Student: The target is a PTS EIIB type-2 domain-containing protein from Bacillota: MLHIVTICGCGMGSSVILKMNAEKALKDLDIEARLEVSDITTGKGAARTADLVLIGRELAYLVQDIDKPIIQLTSFVNKQEIKDKLREYCEANGIKQKL

The starting minibinder is: SELAYIEEYLRMYALELAIHDEKVRKDFVRKLKKLVSKRDVKKQVRPAADVMREFFSAMGGDYSDKELKIFAKMMLILALAYADKMLALAAQ

Predicted starting complex, target first:
């Protein structure tokens, strides 16, 4: 089971958009994963235990020292970007979709 | 001021959504600030969702009315909460 951490701005409300889009992308791709939503205050700690981090480009500087795969998103509202980048990650890492 | 704090929240919100074009971002913030400042979350969910539909569709985000209302409601609540907190801090 893939552990994915999303990091959004603290108290900004944009996290609901990213969470919903990531959940739908995982379902569409039939990827078995646990999605943990966090913010800039707690997200760096959560990221250290994750398999993969999803973060907006403007916040990526916060996780530069994390030795984990980082997917930088240019737009939280672009559903296809999130889906494409998750697919690319799984293909590059040999992660099979659930049958 | 309340309006200034609402604008500050909405600017940070827009930047996190990666609305990069300055003219587009200012228009987004202006339209939503008008709605947030009415301080009536329930009544403003529909028009705020309509604004979000306009801007999100241009960014590759095609969302249902239900989804947009969730996004709009959360934004309205949090923008007002931010403004209320900052006003309270300024009054100390």
């Amino acid at each position: 089971m893939l552990h994915i951490v999303t990091i959004c701005g603290c108290g900004m409300g944009s996290s609901v958009i990213l969470k919903m889009n990531a959940e739908k992308a995982l379902k569409d791709l039939d990827i078995e994963a646990r999605l943990e939503v966090s913010d800039i205050t707690t997200g760096k700690g959560a990221a250290r235990t994750a398999d993969l981090v999803l973060i907006g480009r403007e916040l990526a500087y916060l996780v530069q020292d994390i030795d984990k795969p980082i997917i930088q998103l240019t737009s939280f509202v672009n559903k296809q970007e999130i889906k494409d980048k998750l697919r690319e990650y799984c293909e590059a890492n040999g992660i099979k979709q659930k049958l | 001021s309340e309006l200034a704090y609402i604008e500050e929240y909405l600017r940070m919100y827009a930047l996190e959504l990666a609305i990069h074009d300055e003219k587009v971002r200012k228009d987004f913030v202006r339209k939503l600030k008008k709605l947030v400042s009415k301080r009536d979350v329930k009544k403003q969910v529909r028009p705020a969702a309509d604004v979000m539909r306009e801007f999100f569709s241009a960014m590759g985000g095609d969302y249902s009315d239900k989804e947009l209302k969730i996004f709009a409601k959360m934004m309205l609540i949090l923008a007002l909460a931010y403004a209320d907190k900052m006003l309270a801090l300024a009054a100390q």

Where do they meet?

Tutor: The site includes the target's Cys8 to Gly11 stretch, the helix from Met12 to Asn21, Arg57 to Leu59, and Thr74 to Lys79. All structures and binding outcomes here are computed predictions, not measurements. Each trial alters the template, meaning the best design so far, and only an improvement replaces it.

Student: Binder Ile70, in helix 4, grazes target Val16 and Met20. How does I70V fare against the template?

Tutor: About equally, in the prediction. The shorter valine brushes only target Val16, so the missing methyl probably contributes little.

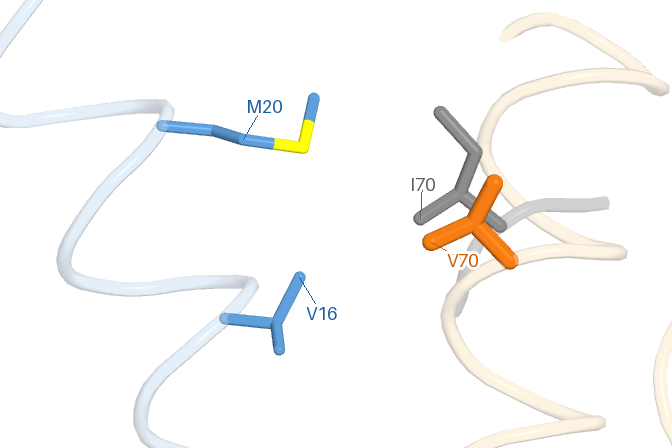
I70V beside target Val16 and Met20, with the old side chain gray, the new one orange and target residues blue. Throughout, dashed lines are the polar contacts of just the one model drawn; some don't hold up in repeat predictions, and the text doesn't count them.

Student: Gly61, in a binder loop, lightly touches target Val77. Is the G61D variant a weaker or stronger partner?

Tutor: Neither, as modelled, although aspartate rests more fully against that valine.

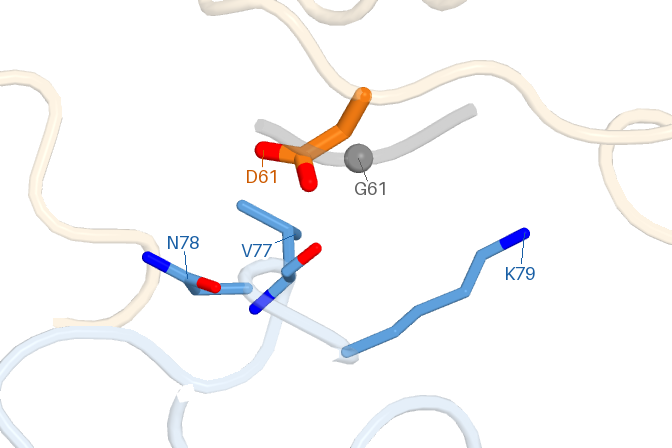
G61D with target Val77, Asn78 and Lys79.

Student: Binder loop residue His20 hydrogen-bonds to target Arg57. What does H20Q do to the strength of the complex?

Tutor: Nothing notable is predicted. Glutamine gives up the bond and just reaches target Thr74, so that bond seems dispensable here.

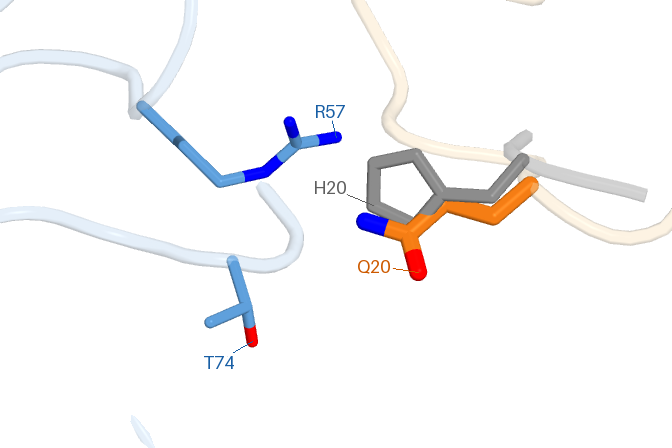
H20Q with target Arg57 and Thr74.

Student: Binder Phe55, in helix 3, has no steady target contact. Does F55Y improve binding?

Tutor: No, predicted binding is on a par. Tyrosine's added hydroxyl finds no lasting partner on the target.

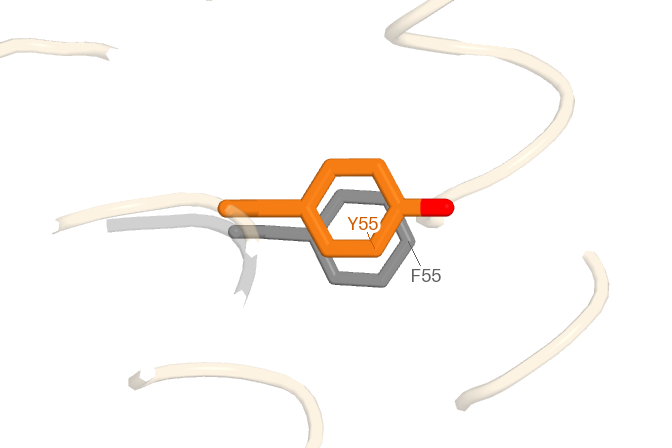
F55Y, with no target residue close enough to draw.

Student: Binder Met59, in the same helix, leans on target Val77. What would you expect from M59I?

Tutor: Expect roughly unchanged binding. Isoleucine keeps that hydrophobic contact, which apparently tolerates either shape. Binder Tyr9 also gains a hydrogen bond to the target's Gly11 backbone.

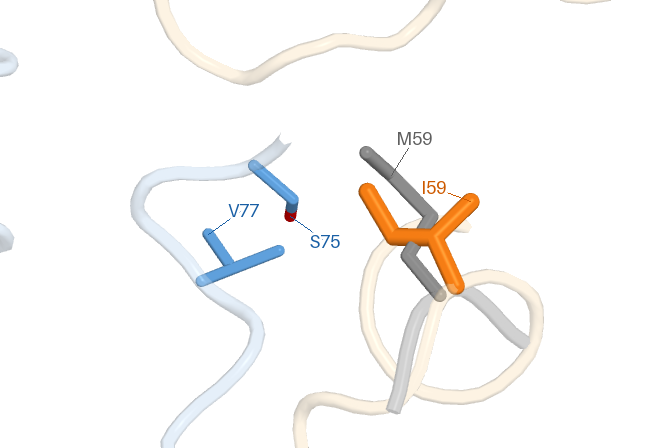
M59I with target Ser75 and Val77.

Student: Ala18, in the loop after binder helix 1, sits against target Ser75. How does A18N fare?

Tutor: About the same, computationally. Asparagine touches target Thr74 and Ser75 and hydrogen-bonds to the former's backbone, without evident benefit.

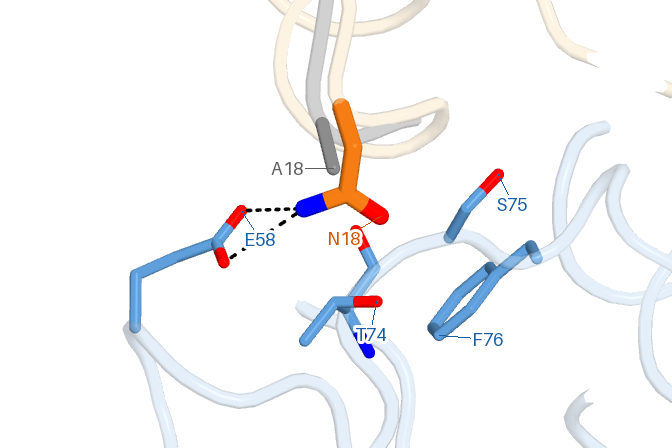
A18N with target Glu58, Thr74, Ser75 and Phe76.

Student: Binder Met12, in helix 1, meets the target's own Met12. Does M12V make a weaker or stronger partner?

Tutor: Apparently neither, by the prediction. Valine preserves the nonpolar contact, perhaps all that is needed, though binder Glu16 loses its packing against target Cys8 and Ser14.

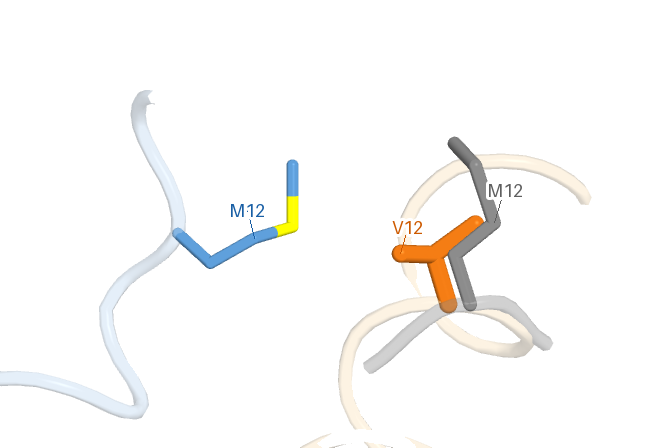
M12V with the target's Met12.

Student: Next door, binder Tyr13 lies against target Gly13 and Ser14. What does Y13T do to the complex?

Tutor: It is predicted to weaken it. The variant cannot be placed reliably on the target, so its contacts are unknown. Threonine may be too small to cover the surface beneath the ring.

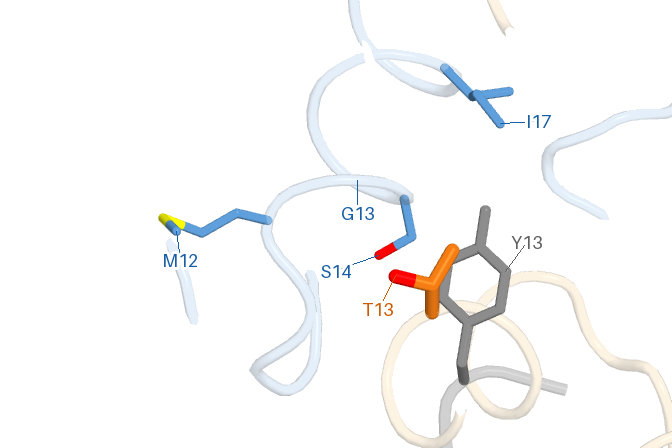
Y13T with target Met12, Gly13, Ser14 and Ile17.

Student: Binder Leu78, in helix 4, skims target Gly11, Met12 and Gly13. Does L78F improve binding?

Tutor: Yes, predicted binding improves, and L78F enters the template. Phenylalanine settles against those same residues, while binder Glu16 loses its packing against target Ser14. Closer nonpolar contact with this glycine-rich patch probably helps.

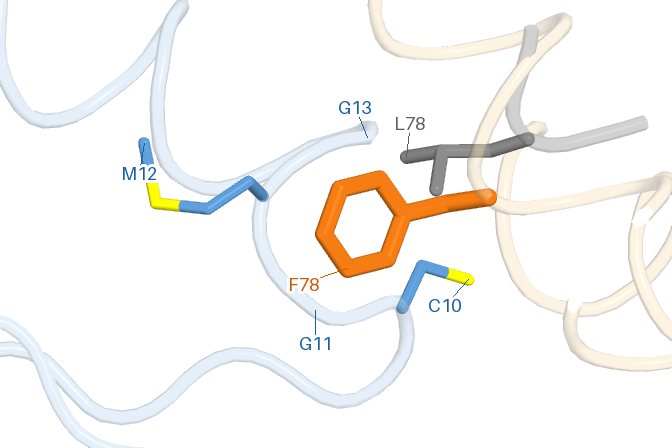
L78F with target Cys10, Gly11, Met12 and Gly13.

Student: Binder Gly61 still only brushes target Val77. What would you expect from G61D on this template?

Tutor: Expect stronger binding, probably, and the change is kept. Aspartate and binder Leu17 now press on target Val77, and binder Glu16 gains a backbone-to-backbone hydrogen bond with target Phe76. Binder Phe56, Met59 and Tyr63 lose packing against target Ile17, Val77 and Asn21, respectively. Since the same change is neutral earlier, the benefit may come from how the whole interface settles.

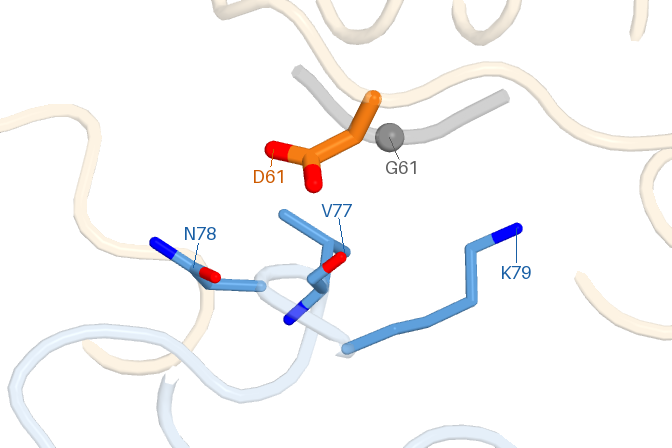
G61D on the Phe78 template, with target Val77, Asn78 and Lys79.

Student: Binder Glu16, in helix 1, hydrogen-bonds to target Ser14 and the backbones of Gly9 and Phe76, and rests against that phenylalanine. How does E16L fare?

Tutor: Far worse, in the prediction. Leucine makes none of those bonds and touches target Met12 instead, while binder Tyr13 loses target Cys10. Carboxylates accept hydrogen bonds from backbone amides and hydroxyls, which likely explains why glutamate suits this spot.

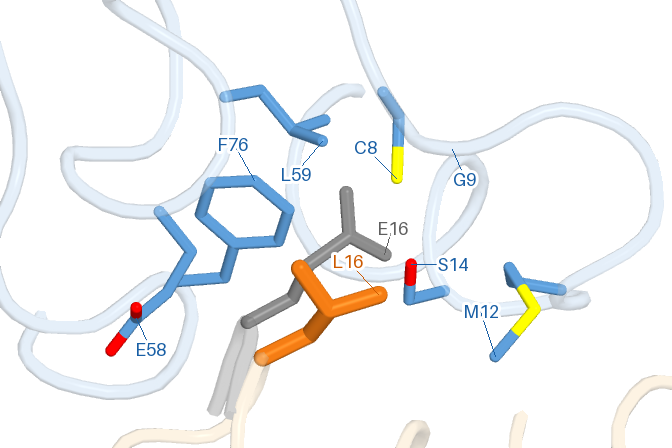
E16L with target Gly9, Met12, Ser14 and Phe76.

Student: Binder Ala18 still contacts target Ser75. Is the A18G variant a weaker or stronger partner?

Tutor: Far stronger, as modelled, and it becomes the template. Glycine hardly meets target Thr74 and Ser75, but binder His20 gains a hydrogen bond to that threonine's backbone. Binder Met59 also replaces Asp61 against target Val77. Glycine's small size or backbone freedom may let its neighbours fit better.

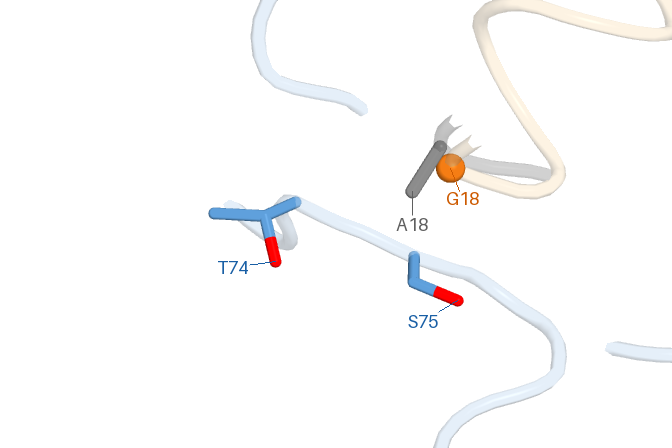
A18G with target Thr74 and Ser75.

Student: Binder loop residue Asp62 hydrogen-bonds through its backbone to target Lys79. What does D62Q do to the complex?

Tutor: Nothing notable to its computed strength. Glutamine keeps the bond, as one might expect of a backbone interaction.

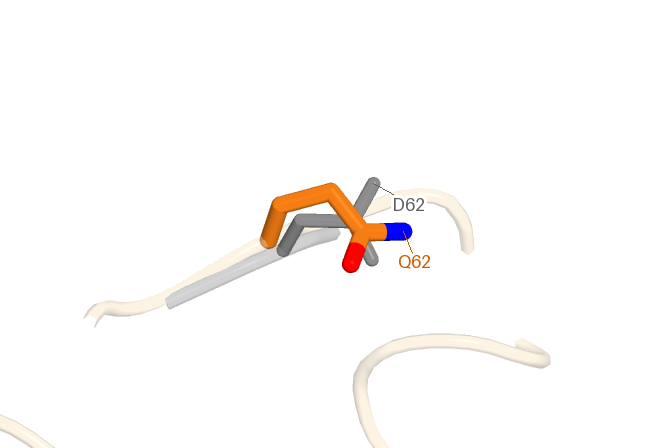
D62Q, with no target residue near enough to show.

Student: Binder Glu16 retains its hydrogen bonds and now nestles against target Cys8 and Phe76. Does E16I improve binding?

Tutor: No, predicted binding declines. Isoleucine contacts target Gly9, Cys10 and Phe76 and keeps the backbone bond to Phe76, but the bonds to Gly9 and Ser14 disappear. Again, hydrophobic contact seems a poor substitute for the carboxylate.

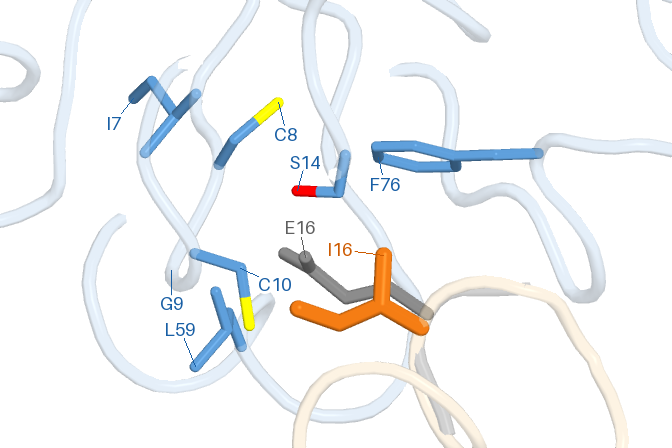
E16I with target Cys8, Gly9, Cys10, Ser14 and Phe76.

Student: Binder Phe78 covers target Gly11 and Met12. What would you expect from F78V?

Tutor: Expect much the same binding, so phenylalanine stays. Valine sits against target Met12 and Gly13, suggesting that close contact with this patch matters more than an aromatic ring.

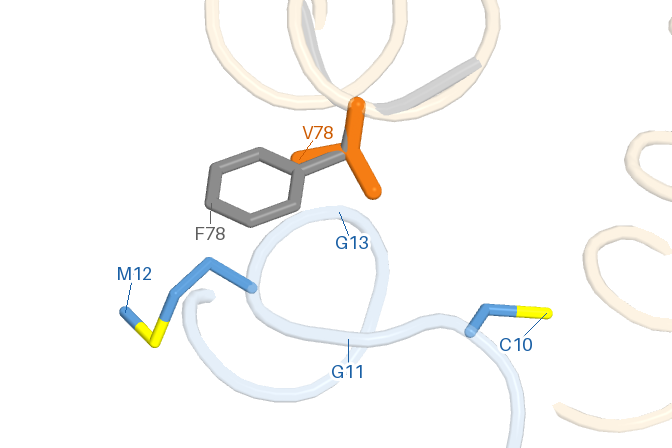
F78V with target Cys10, Gly11, Met12 and Gly13.

Student: Binder Gly18 makes only glancing contact with target Thr74 and Ser75. How does G18V fare?

Tutor: Worse, by the prediction. Valine touches both more fully, but binder His20 loses its bond to the target's Thr74 backbone. A branched side chain may crowd or stiffen the loop.

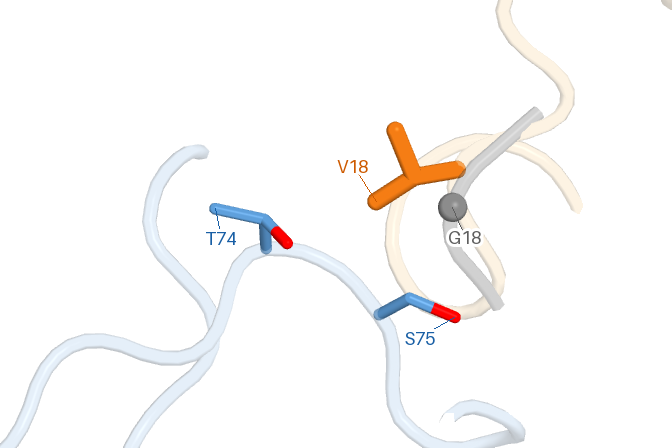
G18V with target Thr74 and Ser75.

Student: Binder Phe56, in helix 3, rests on target Val77. Does F56H make a weaker or stronger partner?

Tutor: A far weaker one is predicted. Histidine still touches that valine, as binder Asp61 now does, but binder Met59 loses it and binder Asp62 loses its bond to target Lys79. The smaller, more polar ring may support this hydrophobic region poorly.

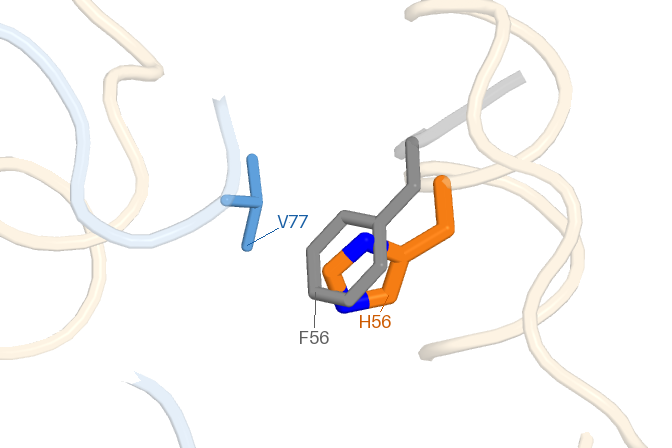
F56H with target Val77.

Student: Binder His20 lies against target Arg57 and hydrogen-bonds to it and to the target's Thr74 backbone. Does H20Y improve binding?

Tutor: No, modelled binding is on a par. Tyrosine touches both and keeps only the bond to threonine, again suggesting that the bond to arginine is optional.

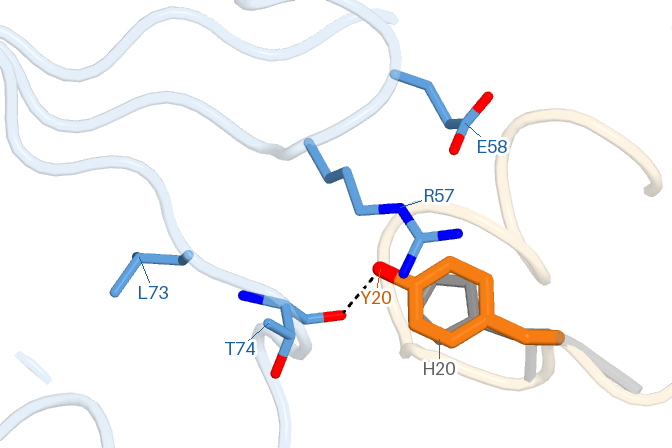
H20Y with target Arg57, Glu58, Leu73 and Thr74.

Student: Which design is best overall?

Tutor: The one carrying L78F, G61D and A18G, predicted to bind far better than the start, with a confidently modelled interface: SELAYIEEYLRMYALELGIHDEKVRKDFVRKLKKLVSKRDVKKQVRPAADVMREFFSAMGDDYSDKELKIFAKMMLIFALAYADKMLALAAQ

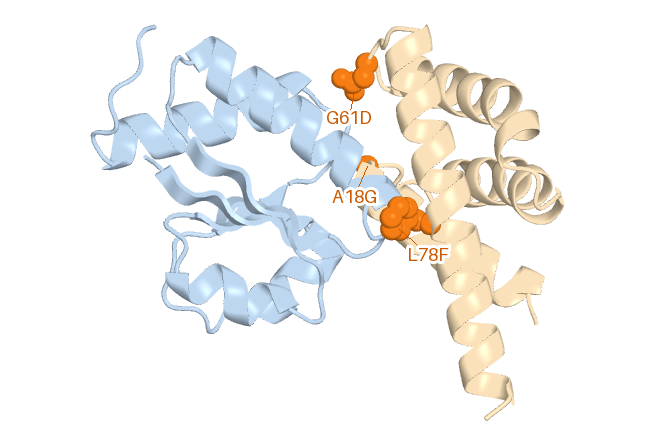
The final complex, with the target pale blue, the binder pale orange and side chains that differ from the start as orange spheres.

Student: What does this target want from a binder?

Tutor: The predictions favor glutamate at binder position 16, hydrogen-bonding to target Gly9 and Ser14, with tyrosine at 13 covering target Cys10, Gly13 and Ser14. They favor phenylalanine at 56 against target Val77, and glycine at 18 beside target Thr74 and Ser75. Position 78 suits a close-fitting nonpolar side chain, either phenylalanine or valine, while aspartate at 61 helps depending on context. Binder Leu17, Tyr63, Phe71 and Met74 also line the target's helix, though no trial tests them.

Binder positions 12, 20, 55, 59, 62 and 70 tolerate the changes tried. The predictions argue against aliphatic residues at 16, threonine at 13, histidine at 56 and valine at 18.